Scientist: The target is a SarA/Rot family transcriptional regulator from Staphylococcus pseudintermedius: MYTEIKKKYSLTYEELFILTFILEHQQETYNVKDIIRSSKFKPYYITKAMQKLKDFGFLTKKRNEQDERTVIIEVSKEQYEKIASLFNEIETLL

The starting antibody Fv, numbered sequentially along each chain, is: VH: EVQLVESGGGLVQPGGSLRLSCAASGFTFAYFSMSWVRQAPGKGPEWVANINQGSTKTHYVDSVKGRFTISRDNAKNSLYLQMNSLRAEDTAVYYCARGFLFFALFRYWGQGTLVTVSS VL: DIQMTQSPSSLSASVGDRVTVTCRASEFIGNFHNWYQQKPGKAPKVLIYAASYLKSGVPSRFSGSGSGTDFTLTISSLQPEDFATYYCQQSYRRPLTFGQGTKLEIK

Folding the sequences together gives this model.
């Protein structure tokens, strides 16, 4: 099942977890460190996943001008709908 | 803040029908698939049915196929389970649950509604 | 269907004890495995997802381990509020299935 989803969507477990975290919290912005803390995944995996999700158009990354060590992401209404549609499709395959 | 409230349970004879409802609040209901999970007395939970966000796919455990129908109304933030041809083995507390089937995380459950099927 | 078998079915323990509950899947399920706690009259509550990740707000005395077919829930120092029934559940494929439960009782 995970293999089929990875093959069809090119998304890893960590990338899917990040998307579910976002969809459940419904915020316009997120601090990436909060996502890392919630997931208990190694920061490297979350950072790699965030870049890929940005490249796929699910979110936008923004540097925190006040603290360069923190990464802020933004999720628009259109991006929320894209994420929800993705999970609708994935759950159809399940 | 997330709340799921089931209703519609009761006592019914074998062969009878009931319709369960679940009122959802505190989240964007249309973004999530929804499930019914039941738990017979003294037993573990049993996943019963799932409906995707747009109501284009439904899934059922084999024991209820053809007898139960899951549906939802996103404008009313409501989930339903129509139960027909009820049997004694359908006796259980029925829970409305929110989660992603990929992770199978039923993070939010209602309080449950009791369905008793007895002569 | 994937059958989930828990062991033991019941367990008596004292406050402060280390407790271990096991769960075996009838097929390979990777890390698509969750643990739930249920108290009488209440719905189940997620403790651990993806075999080993604590849900936010769950005390650190709870831990999960395992992959493939064999999974373990451990409570490192049992507290009075931990007396409950524990269920494992697979999320690998439909139908989603739960174990029959392990009832943890005060000794």
């Amino acid at each position: 099942m995970y293999t089929e989803i990875k093959k069809k969507y090119s998304l890893t477990y960590e990338e899917l977890f990040i998307l579910t975290f976002i969809l459940e919290h419904q915020q316009e912005t997120y601090n990436v460190k909060d996502i890392i803390r919630s997931s208990k995944f190694k920061p490297y995996y979350i950072t790699k996943a965030m870049q890929k999700l940005k490249d796929f158009g699910f979110l936008t990354k923004k540097r925190n001008e006040q603290d360069e060590r923190t990464v802020i992401i933004e999720v628009s209404k259109e991006q929320y709908e894209k994420i929800a549609s993705l999970f609708n499709e994935i759950e159809t395959l399940l | 803040e997330v709340q799921l409230v089931e209703s519609g349970g009761g006592l019914v004879q074998p062969g009878g029908s009931l319709r369960l409802s679940c009122a959802a609040s505190g989240f964007t209901f249309a973004y999530f698939s929804m499930s019914w999970v039941r738990q017979a007395p003294g037993k573990g939970p049993e996943w019963v049915a799932n409906i995707n966000q747009g109501s284009t796919k439904t899934h059922y455990v084999d024991s209820v196929k053809g007898r139960f129908t899951i549906s939802r109304d996103n404008a009313k933030n409501s989930l339903y389970l129509q139960m027909n041809s009820l049997r004694a083995e359908d006796t259980a507390v029925y829970y409305c649950a929110r989660g992603f089937l990929f992770f199978a995380l039923f993070r939010y459950w209602g309080q449950g509604t009791l369905v008793t099927v007895s002569s | 269907d994937i059958q989930m078998t828990q062991s033991p079915s019941s367990l008596s323990a004292s406050v402060g004890d280390r407790v271990t509950v096991t769960c075996r899947a009838s097929e390979f399920i990777g890390n698509f495995h969750n643990w739930y706690q249920q108290k009488p009259g209440k719905a189940p509550k997620v403790l651990i997802y993806a075999a080993s990740y604590l849900k936010s707000g769950v005390p650190s005395r709870f831990s999960g381990s395992g992959s493939g077919t064999d999974f373990t829930l451990t409570i490192s120092s049992l507290q009075p509020e931990d007396f409950a029934t524990y269920y494992c559940q697979q999320s690998y494929r439909r139908p989603l299935t739960f174990g029959q439960g392990t009832k943890l009782e005060i000794k």

Colleague: All structures and binding changes here are computer predictions, not lab measurements.

Scientist: Does binding rise after F to R at heavy-chain position 102 and R to G at light-chain position 94?

Colleague: No, predicted binding falls sharply, and no reliable pose emerges. Heavy-chain F102, in CDR-H3, sits against the target's Y2, I5 and L16, whereas light-chain R94 only grazes target L94. Putting a charge on that hydrophobic patch is the likelier cause.

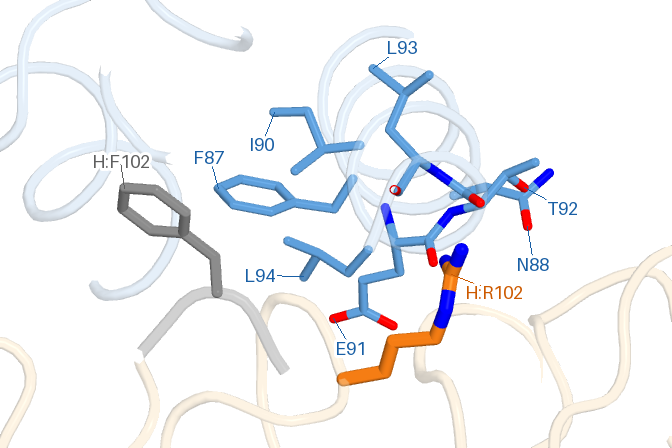
F to R at heavy-chain position 102, overlaid on the earlier pose, with the old side chain gray, the new orange and target residues F87 through L94 blue. Only one of the repeated predictions is pictured each time, with dashes for its possible hydrogen bonds; the text counts only contacts that most of the models share.

Scientist: True or false: with Y to N at light-chain position 53 and R to F at light-chain position 94, the candidate binds less well than the incumbent.

Colleague: True, it is predicted to bind less well. Light-chain Y53, in CDR-L2, rests on target K40 and F41, while the smaller asparagine just brushes S39 and K40. Light-chain position 94 stays peripheral. Either change could be responsible.

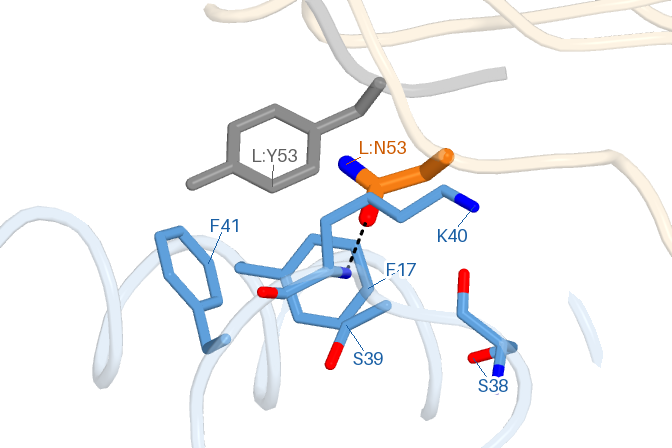
Y to N at light-chain position 53, with target S39, K40 and F41.

Scientist: Compared with the incumbent, do F to W at heavy-chain position 100 and Y to N at light-chain position 92 improve binding?

Colleague: No, predicted binding is on a par. Heavy-chain F100 contacts target T20, L23 and F87, but tryptophan only skims E91. Light-chain position 92 remains marginal. Heavy-chain F102 picks up target F87, which may compensate.

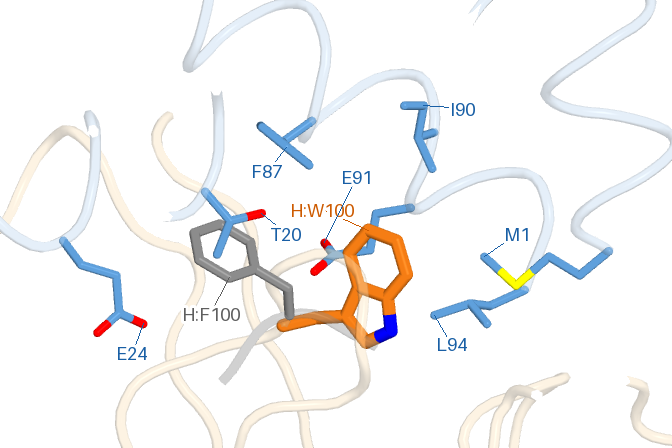
F to W at heavy-chain position 100, with target T20, F87 and E91.

Scientist: Can I order Y to K at heavy-chain position 31 and F to L at heavy-chain position 32 without losing binding?

Colleague: No, expect a steep drop, with no dependable pose. In CDR-H1, Y31 covers target L23, Q26, Y80 and A84, and F32 meets target L23 and E24. Losing both rings probably removes too much packing surface.

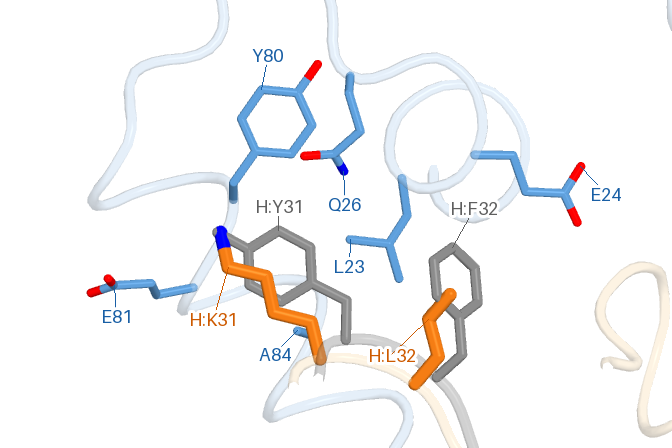
Y to K at heavy-chain position 31 and F to L at 32, overlaid on the earlier pose, with target L23, E24 and Y80.

Scientist: Is the candidate a worse binder after R to K at heavy-chain position 107 and Y to N at light-chain position 92?

Colleague: No, modelled binding is about the same. Lysine keeps the positive charge and the salt bridge to target E24, and light-chain position 92 still only grazes target M1. The starting design remains the incumbent.

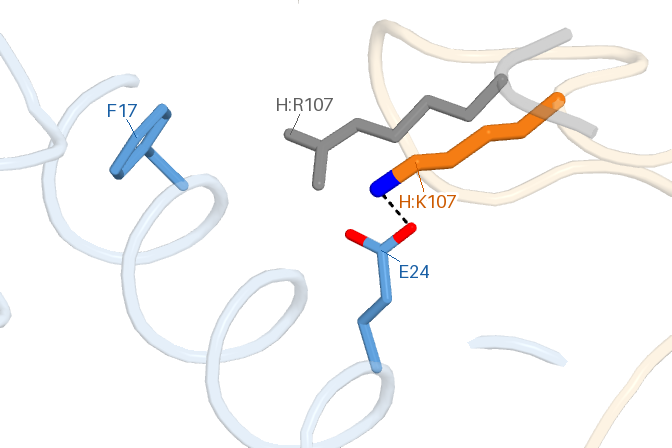
R to K at heavy-chain position 107, with target F17 and E24.

Scientist: Do L to P at heavy-chain position 101 and R to Y at heavy-chain position 107 strengthen the hold?

Colleague: Yes, predicted binding strengthens greatly, and both carry forward. Heavy-chain L101 lies against target E91 and L94, with a backbone hydrogen bond to E91. Proline instead meets T20 and F87, its backbone bonding to T20. Heavy-chain position 107 loses its salt bridge, but heavy-chain Y108 and N50 gain hydrogen bonds to target E24 and E91, respectively. Proline may stiffen CDR-H3 in a favorable shape, though neither change is isolated.

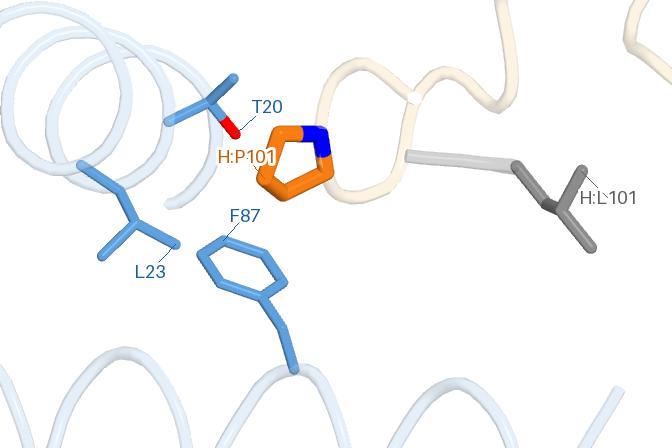
L to P at heavy-chain position 101, the old binder overlaid on the new pose, with target T20, L23 and F87.

Scientist: Determine whether binding rises after F to N at heavy-chain position 103 and Y to F at light-chain position 53.

Colleague: No, computed binding falls a long way. Heavy-chain F103 lies on target Y13, F17 and T20, while asparagine finds no lasting contact, and heavy-chain P101 loses its hydrogen bond. Light-chain F53 keeps target F17 and K40 and adds S39 and F41, so I suspect the missing heavy-chain ring.

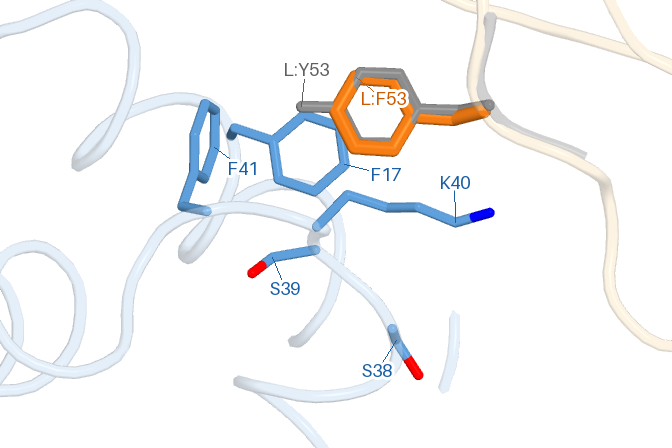
Y to F at light-chain position 53, with target F17, K40 and F41.

Scientist: True or false: with F to V at heavy-chain position 32 and Y to R at light-chain position 53, binding falls short of the incumbent's.

Colleague: True, it is predicted to be far weaker. The short valine gives up target L23 and only brushes Q26. Arginine trades target F17 and K40 for F41 and a hydrogen bond to the S39 backbone. Heavy-chain P101 also leaves target T20, suggesting a disturbance that spreads to CDR-H3.

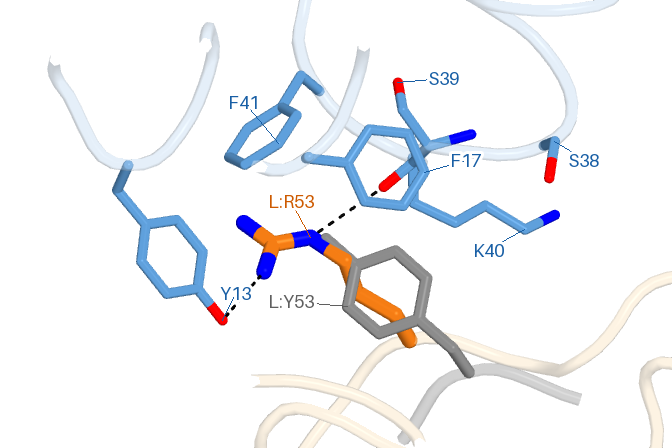
Y to R at light-chain position 53, with target F17, S39 and F41.

Scientist: Against the incumbent, is binding improved by P to I at heavy-chain position 101 and Y to K at light-chain position 53?

Colleague: No, modelled binding declines sharply. Isoleucine abandons target T20 and F87 for E91, resembling the original leucine. Lysine rests on target F41, losing F17 and K40. That fits proline setting the loop's shape, although lysine may contribute to the drop.

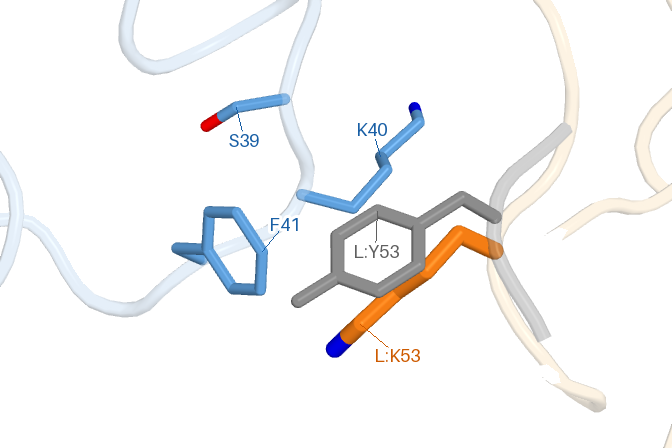
Y to K at light-chain position 53, the old binder overlaid on the new pose, with target S39, K40 and F41.

Scientist: Is it safe for binding to order F to D at heavy-chain position 102 and Y to I at light-chain position 53?

Colleague: No, binding likely drops drastically, and the pose becomes uncertain. In the incumbent, heavy-chain F102 nestles among target Y2, I5, Y13, L16 and F87, and light-chain Y53 contacts F17 and K40. Burying a charge is costly, so aspartate probably suits that patch as poorly as arginine.

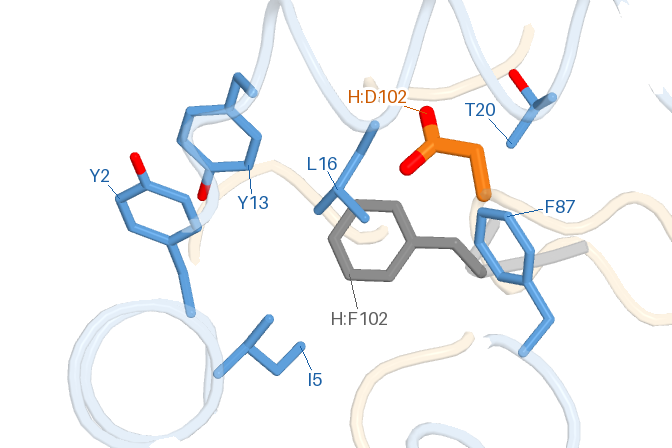
F to D at heavy-chain position 102, with target Y2, I5, L16 and F87.

Scientist: Does the candidate bind worse with Y to F at heavy-chain position 31 and Y to I at light-chain position 53?

Colleague: No, it is predicted to bind better and becomes the incumbent. Phenylalanine keeps tyrosine's contacts with target L23, Q26, Y80, E81 and A84, so the hydroxyl looks dispensable. Isoleucine keeps target F17 but loses K40. These contacts don't explain the gain, but the result points further to aspartate as the previous candidate's problem.

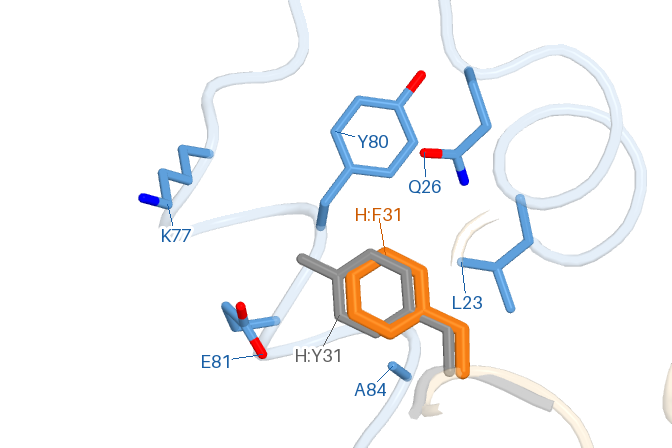
Y to F at heavy-chain position 31, with target L23, Q26, Y80 and A84.

Scientist: Do F to M at heavy-chain position 31 and P to T at heavy-chain position 101 tighten the grip?

Colleague: No, predicted binding gets much weaker. Methionine retains only target Y80 and A84, covering less than the flat ring. Threonine leaves target T20 and F87 to hydrogen-bond with E91. Both losses plausibly matter.

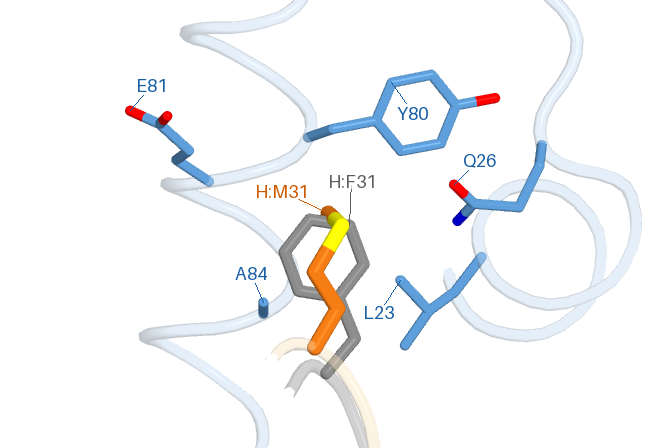
F to M at heavy-chain position 31, with target L23, Y80 and A84.

Scientist: Determine whether binding rises after F to I at heavy-chain position 102 and F to Y at heavy-chain position 103.

Colleague: No, it falls in the prediction. Isoleucine holds target L16 and gains F87 but misses Y2, I5 and Y13. Tyrosine hydrogen-bonds to the target's Y13 backbone yet loses F17, and heavy-chain P101 loses its bond to T20. Staying largely hydrophobic seems insufficient, so shape probably matters too.

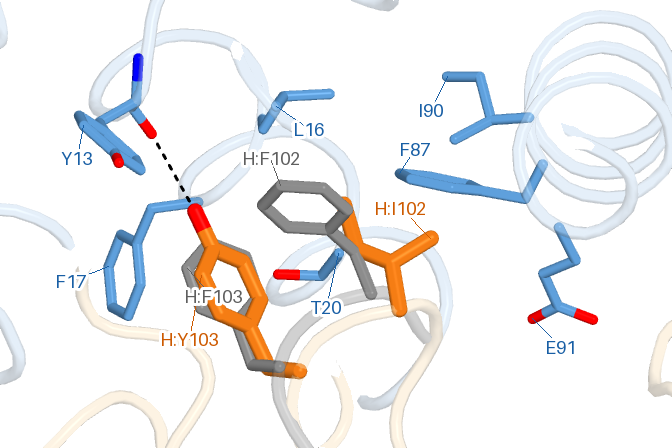
F to I at heavy-chain position 102 and F to Y at 103, with target Y13, L16, F17 and F87.

Scientist: True or false: with S to P at heavy-chain position 33 and Y to A at light-chain position 49, the candidate no longer binds as well as the incumbent.

Colleague: True, computed binding is far weaker. Proline touches target E91 as serine does, and the framework's light-chain Y49 only grazes target F17 before alanine loses it. Those small differences explain little. Heavy-chain P101 comes off target T20, so either change may unsettle CDR-H3 indirectly.

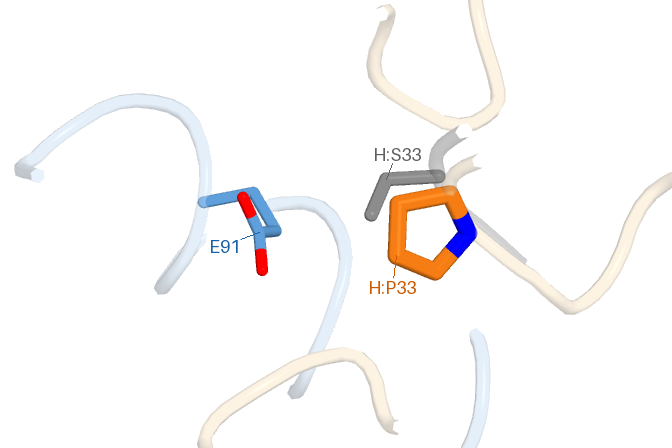
S to P at heavy-chain position 33, with target E91.

Scientist: Compared with the incumbent, is binding improved by Q to R at heavy-chain position 53 and Y to N at light-chain position 92?

Colleague: Yes, predicted binding improves, and both changes stay. Heavy-chain Q53, in CDR-H2, touches only target N88. The longer, positive arginine keeps that contact and adds A84, a salt bridge to E81 and a hydrogen bond to S85. Light-chain N92 merely skims target M1 and L94, so arginine is the likelier contributor.

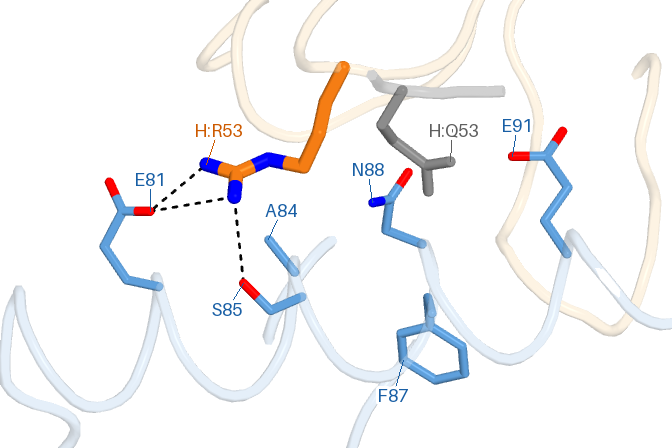
Q to R at heavy-chain position 53, with target E81, A84, S85 and N88.

Scientist: Which design comes out best?

Colleague: This last one, predicted to bind far better than the start. It carries heavy-chain F31, R53, P101 and Y107, with light-chain I53 and N92: VH: EVQLVESGGGLVQPGGSLRLSCAASGFTFAFFSMSWVRQAPGKGPEWVANINRGSTKTHYVDSVKGRFTISRDNAKNSLYLQMNSLRAEDTAVYYCARGFPFFALFYYWGQGTLVTVSS VL: DIQMTQSPSSLSASVGDRVTVTCRASEFIGNFHNWYQQKPGKAPKVLIYAASILKSGVPSRFSGSGSGTDFTLTISSLQPEDFATYYCQQSNRRPLTFGQGTKLEIK

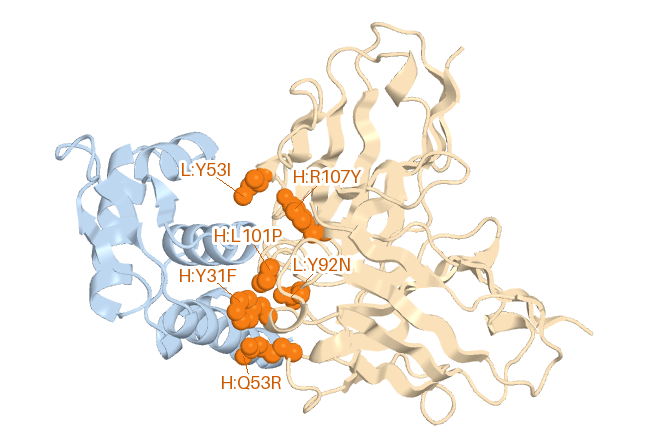
The final complex, with the target pale blue, the binder pale orange and changed side chains as orange spheres.

Scientist: What does this target want from a binder?

Colleague: The predictions favor a hydrophobic CDR-H3, with phenylalanines at heavy-chain positions 102 and 103 over target I5, Y13, L16, F17 and F87, and proline at 101 by target T20. In CDR-H1, they favor rings at 31 and 32 against target L23, the first also reaching Y80 and A84.

Polar partners complete the interface: heavy-chain R53 for target E81 and S85, heavy-chain R98 and Y108 for E24, heavy-chain S33 for E91 and heavy-chain N52 for N88. The light chain contributes less, with isoleucine acceptable at 53.

Since changes come in pairs, individual effects remain inferences, but the predictions argue against charge at heavy-chain position 102, losing the rings at 31, 32 or 103, and replacing the proline at 101.